Antibody Fv variants against a STAS domain protein from Micromonosporaceae

The site on this STAS domain-containing protein posed a mixed chemical problem. Leucine, alanine and phenylalanine side chains lay among several arginines, a histidine and accessible backbone groups, so a binder had to cover nonpolar surface while leaving its polar neighbours with partners or water. Nothing was measured in a binding experiment; every structure and outcome here was a computed prediction.

Target sequence: MTDSTVDVETSADGTVVIHPRGDLAAEQAVDLRRTLVHTVRHVRPLRLVLDLHEVAALDPINLGTLAAACHLGDDYQVAVFLDNSSSAIAEQLTAAGVAGHRLRGVGALS

Starting Fv: VH: EVTLKESGPALVKPTQTLTLTCTFSGFSLSTDPVNAGWIRQPPGKALEWLANILNNDQKVYNPSLKNRLTISKDTSKNQVVLTMTNMDPVDTATYYCARVQVIKGDVWGQGTMVTVSS VL: DIQMTQSPSSLSASVGDRVTITCLASEDISNELAWYQQKPGKAPKLLIYAASYLESGVPSRFSGSGSGTDYTLTISSLQPEDFATYYCQQLYSLPWTFGGGTKVEIK

A model of the two together, with the target as the first chain:
């Protein structure tokens, strides 16, 4: 149907970069969660980066999914970062319990 | 609680191969995720990273030493093993194993001194 | 390879002094920098991760700052147990290189 809302790249050191695109509405929640859980539990890279520069809005289900992925990363020794979000999204992530060191480049592309 | 302990010979002659083991306690390498690495420190000198084995079994090596290094995991013994070939007196150092981290938590072994001399 | 230039290589200070140690990376490392404390005969101990975040159990007199290529470890009021050698390490790209170390000695 439409292009994937989640593109996945792997760098030479095994870092996985996930590029969500557009609004992360409730209908993308299952696919996003499946991708994050697979990456953290089965791929188990040293570092997982979610590049949020193309994400304009997060619904509460996807917000919770991103926060849960950070905790899952701790269990699997996967360093999870959330890069390049808007200030509004970063405030939502912080309120959902995402530690500040995971939020990098906030507002840099706005 | 995770703890790590290095073991291996204290003395190695030039040209010999060094084998070091890092034994993990507090979890199981067969079931639990770990990124492990080896670091050395010559007496009075800075730390030098040598190799990692990632929890997905990807192996990464310091490029200046990579033709001399092999890292592996022995899950039956709960160990990570480093092999370094063609030892030379300049390789005299304390060798540490560590849980590799980028964000959170860091566990190092106590270190094992390896002297390379005739 | 990213070179980490740490300065000073040594310093002498008194209990209660404010101590600063700097680490300069040869290229931008996006705050993927750790600070370690090492006492003689012991393994390094993590103090600061992600450039500015304090590891659990580390006293609040330790702080990290900086961005891009320039990073600083500060001890706001030096204590007797802080006499040690301090290292930075970049975790941005392989090989994960360390600074040359800063030995902090009692005056």
């Amino acid at each position: 149907m439409t292009d994937s809302t989640v593109d996945v790249e792997t760098s030479a050191d095994g870092t996985v970069v996930i590029h969500p695109r557009g609004d992360l509405a409730a209908e993308q929640a299952v696919d996003l969660r499946r991708t994050l859980v697979h990456t953290v539990r089965h791929v188990r890279p040293l570092r997982l980066v979610l590049d949020l520069h193309e994400v304009a809005a997060l619904d509460p289900i996807n917000l919770g999914t991103l926060a849960a992925a950070c905790h899952l990363g701790d269990d699997y020794q996967v360093a999870v970062f959330l890069d390049n979000s808007s200030s509004a999204i970063a405030e939502q992530l912080t309120a959902a319990g995402v530690a500040g060191h995971r939020l990098r480049g906030v507002g840099a592309l706005s | 609680e995770v703890t790590l302990k290095e073991s291996g010979p204290a003395l190695v002659k030039p040209t010999q191969t060094l084998t070091l083991t890092c034994t993990f306690s507090g979890f199981s390498l067969s079931t639990d995720p770990v990124n492990a690495g080896w670091i050395r420190q010559p007496p009075g000198k800075a730390l030098e990273w040598l190799a990692n084995i990632l929890n997905n079994d990807q192996k990464v090596y310091n490029p200046s030493l990579k033709n001399r290094l092999t890292i592996s995991k022995d899950t039956s013994k709960n160990q990570v093993v480093l092999t370094m070939t063609n030892m030379d007196p300049v390789d005299t150092a304390t060798y540490y194993c560590a849980r590799v981290q980028v964000i959170k938590g860091d566990v190092w072994g106590q270190g094992t001194m390896v002297t390379v001399s005739s | 390879d990213i070179q980490m230039t740490q300065s000073p290589s040594s310093l002498s200070a008194s209990v209660g002094d404010r101590v600063t140690i700097t680490c300069l990376a040869s290229e931008d490392i996006s705050n993927e920098l750790a600070w370690y404390q090492q006492k003689p005969g012991k393994a390094p101990k993590l103090l600061i991760y992600a450039a500015s975040y304090l590891e659990s159990g580390v006293p609040s007199r330790f702080s990290g700052s900086g961005s891009g290529t320039d990073y600083t470890l500060t001890i706001s009021s030096l204590q007797p147990e802080d006499f040690a050698t301090y290292y930075c390490q970049q975790l941005y790209s392989l090989p994960w290189t360390f600074g040359g170390g800063t030995k902090v000695e009692i005056k």

Binder residues are marked HC (heavy chain) or LC (light chain) and numbered sequentially along each chain; unmarked residues belong to the target. At the start, HC N35, HC L54, HC V102 and LC W96 surrounded L46. HC I103 lay against A79, F81 and H101, and LC E32 formed salt bridges with R47 and R104. A script made each mutant from the incumbent, the best design so far.

1. Relative to the incumbent, HC P to Y at position 33, HC N to Y at position 55 and LC Y to D at position 92 made the predicted interaction much weaker. HC P33 had rested on Y76, and HC N55 had touched R44 and hydrogen-bonded to the Y76 backbone. Two tyrosines may have crowded this edge, but the mutant could not be placed reliably.

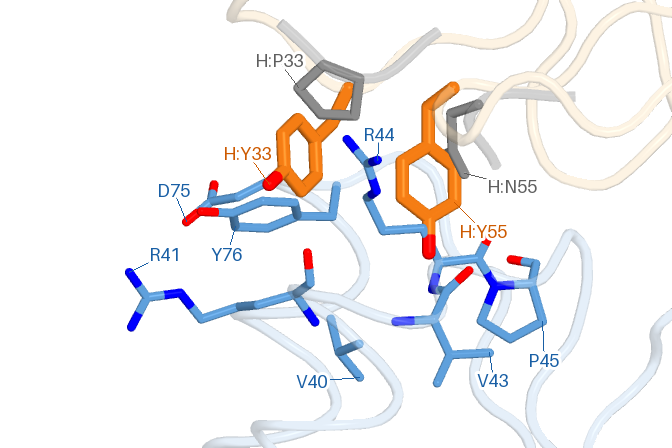
HC P to Y at position 33 and N to Y at position 55, overlaid on the earlier pose near target R44 and Y76, with old side chains gray, new ones orange and target residues blue. Here and below, any dashes link polar atoms that lie close in one sampled model; the description keeps to bonds found in a majority of the models.

2. As a result of HC N to E at position 35 and LC A to Y at position 50, predicted affinity decreased. HC N35 had hydrogen-bonded to the Q77 backbone, while LC A50 had only grazed H101. Glutamate lacks the amide's donor group, a possible cost, though no dependable pose was available to check it.

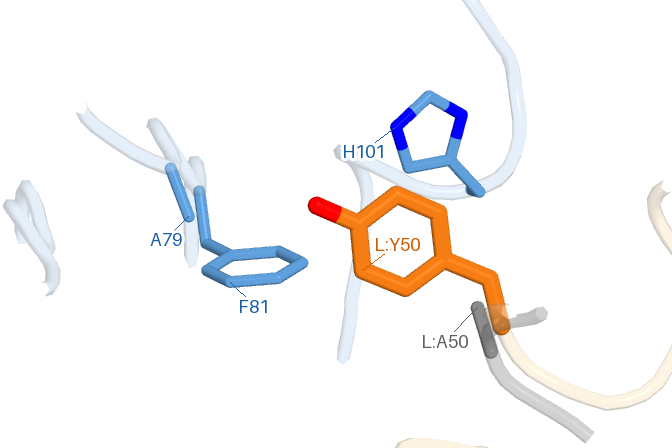
LC A to Y at position 50, near target A79, F81 and H101.

3. The computed affinity of the mutant with HC R to Y at position 99 and I to Y at position 103 fell sharply. Of the two original residues, only HC I103 had made steady contact. A hydroxyl might have been awkward beside A79 and F81, but the binding geometry was uncertain and neither edit was isolated.

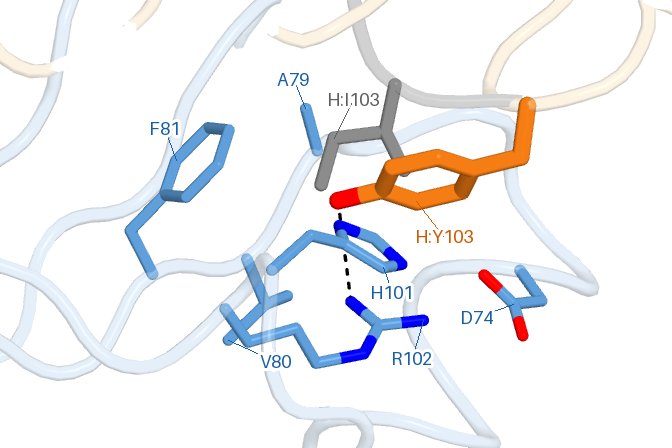
HC I to Y at position 103, near target A79, F81 and H101.

4. Once HC P to I at position 33, HC V to P at position 100 and LC Y to N at position 49 were made, the Fv was predicted to bind far more loosely. The edits replaced rings that had met Y76 and H101, and the new proline may have distorted CDR-H3. No trustworthy pose emerged.

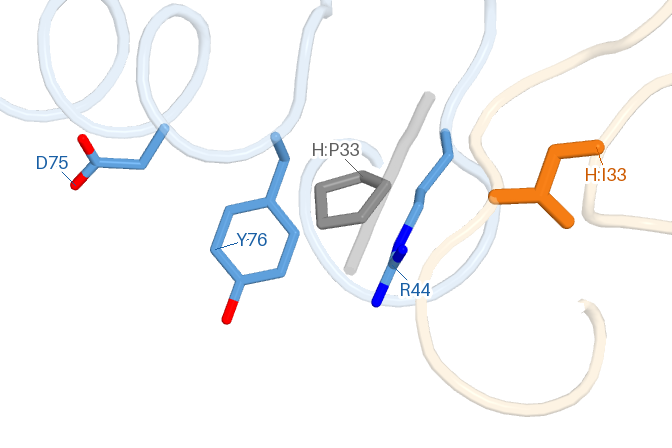
HC P to I at position 33, near target D75 and Y76.

5. With HC I to F at position 103, the Fv was expected to bind more avidly. Phenylalanine kept the contacts with A79, F81 and H101 and reached R102, suggesting room for a larger nonpolar group. LC E32 also gained contact with F81, and the LC Y92 backbone hydrogen-bonded to R47. This mutant became the incumbent.

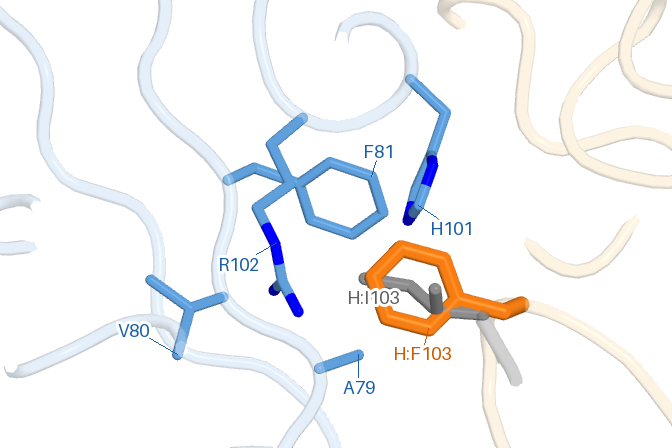
HC I to F at position 103, near target A79, F81, H101 and R102.

6. The mutant with HC N to D at position 55 looked, as modelled, like a worse binder than the incumbent. Aspartate formed a salt bridge with R44 but gave up the hydrogen bond to the Y76 backbone. The ion pair probably did not repay that loss and the cost of stripping water from a charge.

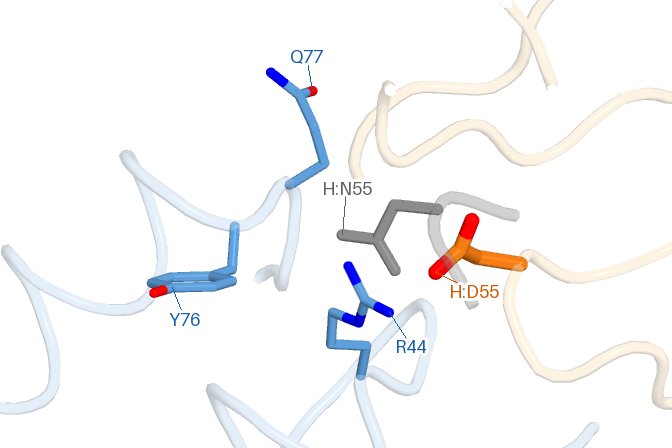
HC N to D at position 55, near target R44 and Y76.

7. Compared with the incumbent, HC N to M at position 55, HC F to V at position 103 and LC Y to L at position 92 greatly weakened the computed interaction. Methionine could not reproduce the amide's hydrogen bond, and valine was probably too short to reach R102. Without a credible pose, both explanations remained conjecture.

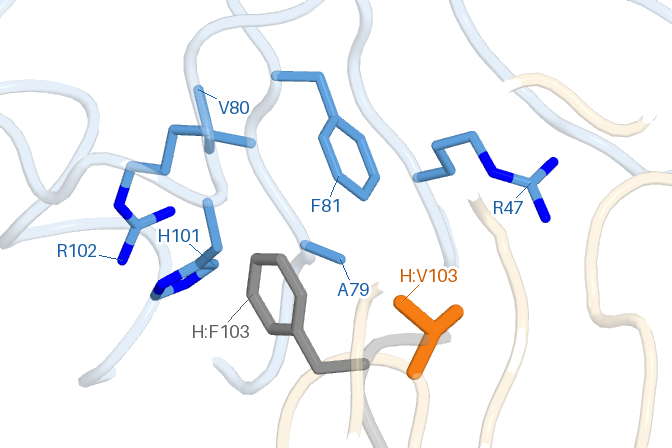
HC F to V at position 103, overlaid on the earlier pose near target F81, H101 and R102.

8. Following HC V to F at position 60, Q to N at position 101 and F to I at position 103, predicted affinity increased. HC F60 settled against D13, where valine had made no lasting contact, and HC N101 turned a glancing approach to Q77 into a hydrogen bond. The R102 contact and the LC Y92 bond to R47 were lost. Since isoleucine had earlier trailed phenylalanine, the gain probably came from one or both of the other edits. All three were carried forward.

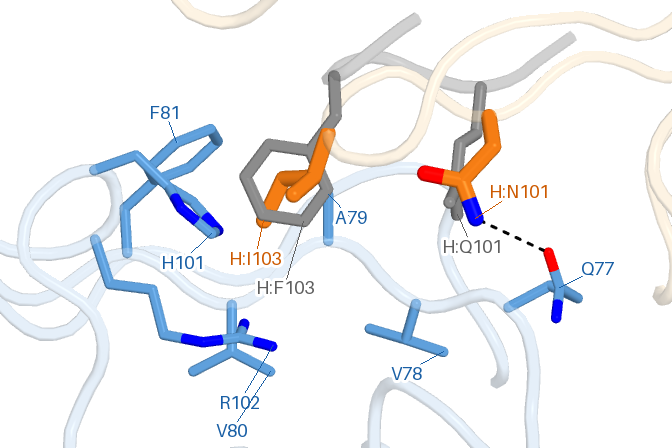
HC F to I at position 103 and Q to N at position 101, near target Q77, A79, F81 and H101.

9. Modelled affinity dropped steeply for the mutant with HC N to Y at position 55, F to K at position 60 and I to L at position 103. In the incumbent these residues had, respectively, hydrogen-bonded to R44, leaned on D13 and covered the F81 patch. The new complex was too uncertain to show which change mattered.

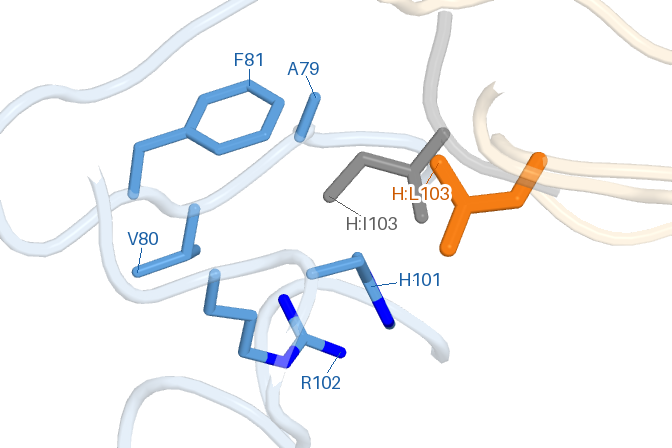
HC I to L at position 103, near target A79, F81 and H101.

10. Once HC N to S at position 55 and I to M at position 103 were made, the Fv was predicted to bind more tightly. Methionine, long and flexible, covered A79, F81 and H101 and regained R102. Serine only skimmed R44 and Y76, dropping the hydrogen bond to R44; HC N56 also lost its packing against R44, and LC Y53 its contacts with G100. Methionine's reach was a plausible source of the gain, although the edits were not separated. This mutant became the incumbent.

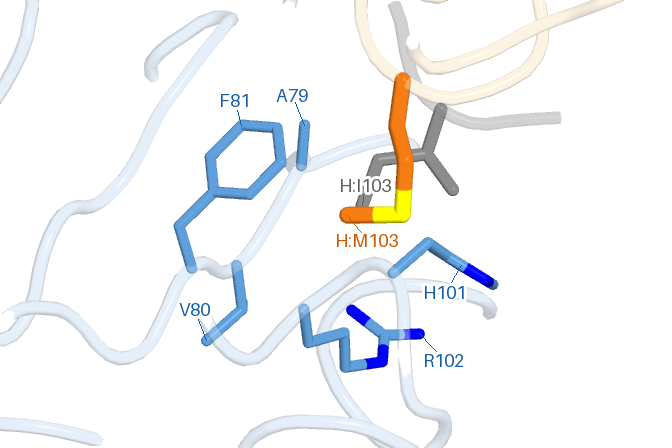
HC I to M at position 103, near target A79, F81, H101 and R102.

11. With HC P to L at position 33 and L to Y at position 54, the Fv was expected to bind less avidly. HC L33 kept Y76 and added R44, HC Y54 stayed on L46, and HC S55 and HC N56 gained interactions with R44. These added contacts did not explain the decline; losing proline's restraint on CDR-H1 may have contributed.

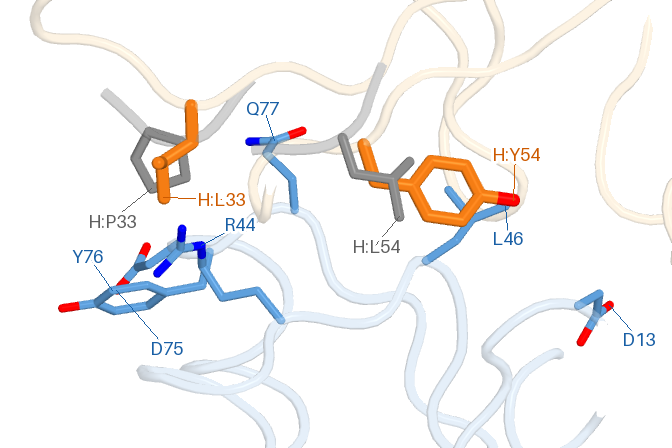
HC P to L at position 33 and L to Y at position 54, near target R44, L46 and Y76.

12. The mutant with HC R to F at position 99, LC S to G at position 30 and LC L to I at position 94 looked like a poorer binder in the prediction. HC F99 made fuller contact with Q77, while both LC positions stayed peripheral. However, LC E32 no longer lay against R47 and F81, perhaps because the nearby glycine loosened CDR-L1.

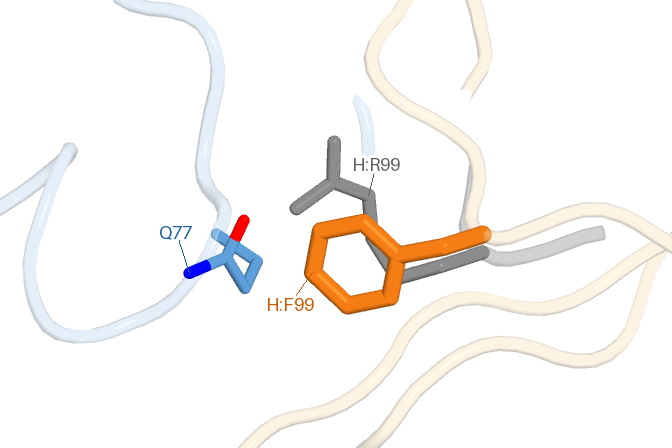
HC R to F at position 99, near target Q77.

13. Relative to the incumbent, LC Y to N at position 53 left the predicted interaction about as strong. Tyrosine had touched H101 and hydrogen-bonded to its backbone; asparagine also touched and hydrogen-bonded to that residue. The ring therefore seemed dispensable when a smaller polar group could engage the histidine. The incumbent was retained.

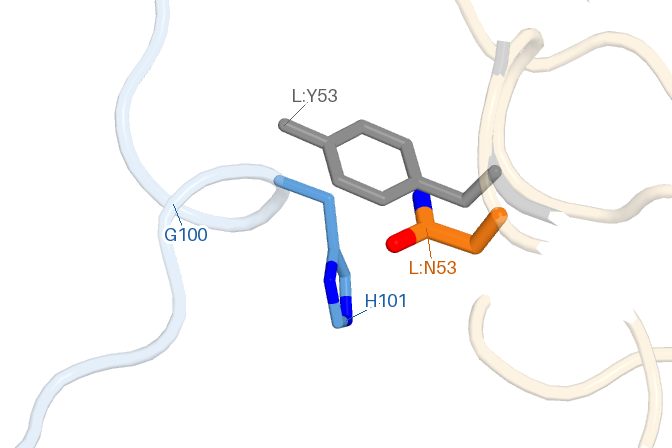
LC Y to N at position 53, near target G100 and H101.

14. As a result of HC S to D at position 30, HC M to Q at position 103 and LC W to F at position 96, computed affinity decreased. Glutamine kept methionine's contacts and added hydrogen bonds to R102 and the V80 backbone. LC F96 still met L46, and HC position 30 still had no stable contact. Burying a polar amide or shrinking the ring over L46 may have outweighed the new bonds.

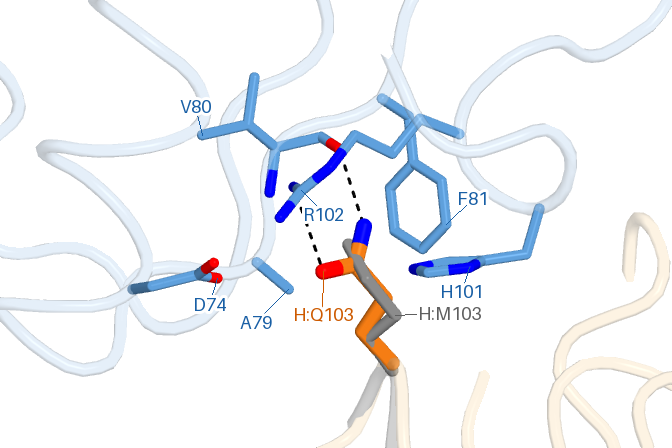
HC M to Q at position 103, near target V80, F81 and R102.

15. The predicted affinity of the mutant with HC S to R at position 55 and R to N at position 99 decreased greatly. HC R55 engaged Y76 and its backbone but brought a positive charge close to R44, and HC N35 lost its bond to the Q77 backbone. HC position 99 only brushed Q77 either way. Repulsion and the lost bond were both plausible causes.

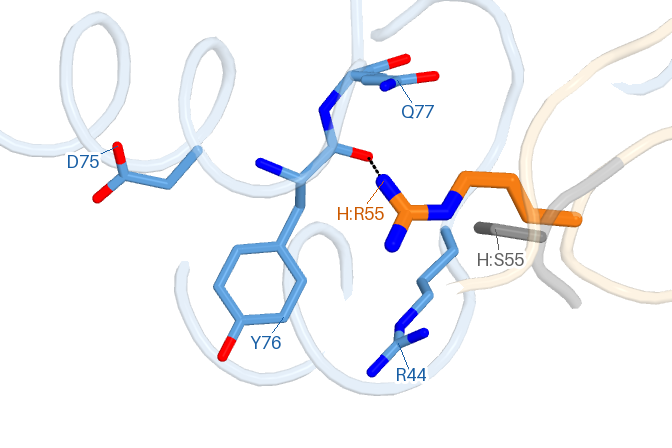
HC S to R at position 55, near target R44 and Y76.

16. Once HC N to W at position 35 was made, the modelled Fv bound far more loosely. Tryptophan, like asparagine, touched L46 and hydrogen-bonded to the Q77 backbone, so the contacts offered no explanation. The bulky indole may have strained the cluster of binder side chains around L46.

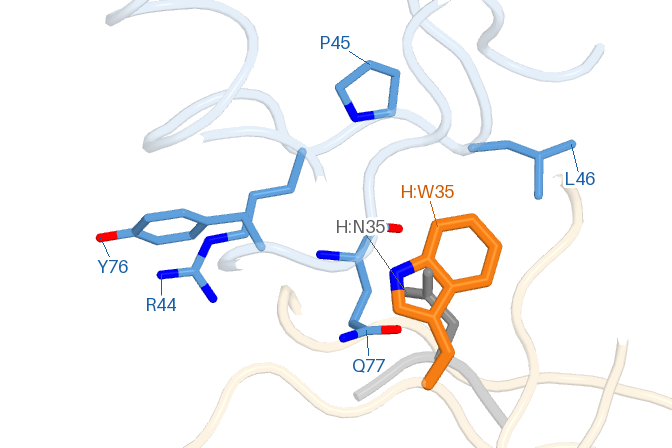
HC N to W at position 35, near target L46 and Q77.

17. With HC S to N at position 55, HC N to P at position 101 and LC E to D at position 32, less avid binding was predicted. Both HC positions had been marginal contacts in the incumbent, and neither gained any. LC D32 kept the R104 salt bridge but lost the R47 bridge and the packing against R47 and F81. The shorter acid's lack of reach may have outweighed contacts gained elsewhere on the HC.

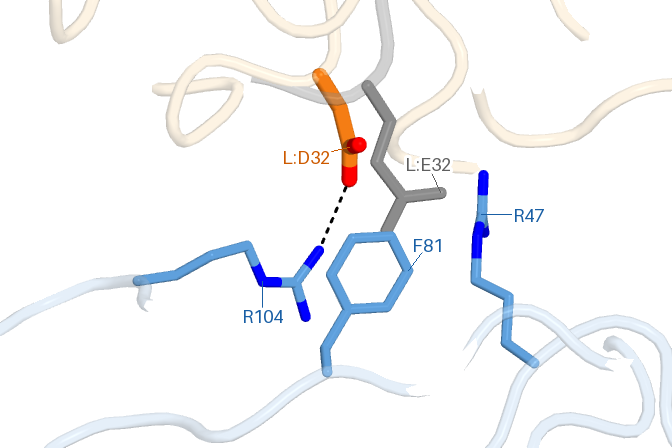
LC E to D at position 32, near target R47, F81 and R104.

The best design was mutant 10, predicted to bind far better than the start, with moderate confidence in its interface. Its net edits were all on the HC: N to S at position 55, V to F at position 60, Q to N at position 101 and I to M at position 103.

Final Fv: VH: EVTLKESGPALVKPTQTLTLTCTFSGFSLSTDPVNAGWIRQPPGKALEWLANILSNDQKFYNPSLKNRLTISKDTSKNQVVLTMTNMDPVDTATYYCARVNVMKGDVWGQGTMVTVSS VL: DIQMTQSPSSLSASVGDRVTITCLASEDISNELAWYQQKPGKAPKLLIYAASYLESGVPSRFSGSGSGTDYTLTISSLQPEDFATYYCQQLYSLPWTFGGGTKVEIK

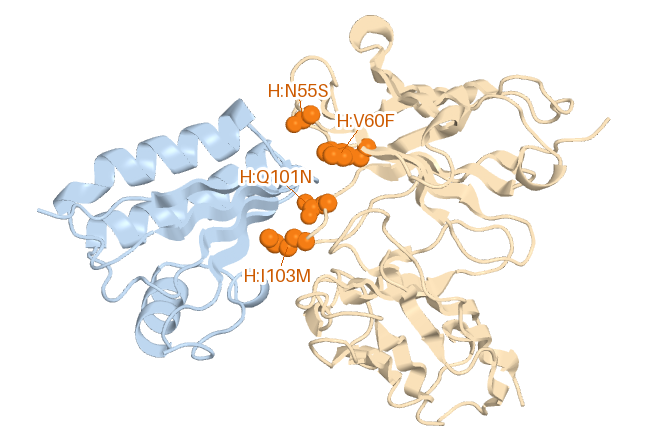
The whole final complex, with the target pale blue, the binder pale orange and side chains that differ from the start as orange spheres.

The predictions favored a nonpolar side chain at HC position 103, methionine or phenylalanine, able to span A79, F81, H101 and R102. They favored keeping compact, polar HC N35 beside L46 and the Q77 backbone, with HC L54, HC V102 and LC W96 covering L46 and HC P33 on Y76. LC E32 had the length to pair with both R47 and R104, while LC position 53 accepted either tyrosine or asparagine against H101. An aromatic ring at HC position 60, asparagine at HC position 101 and a small neutral residue at HC position 55 accompanied gains, though only in combined edits. The predictions disfavored tryptophan at HC position 35 and aspartate at HC position 55. Less directly, they argued against bulk or positive charge beside R44 and a shorter acid at LC position 32. Extra contacts alone did not ensure better predicted binding.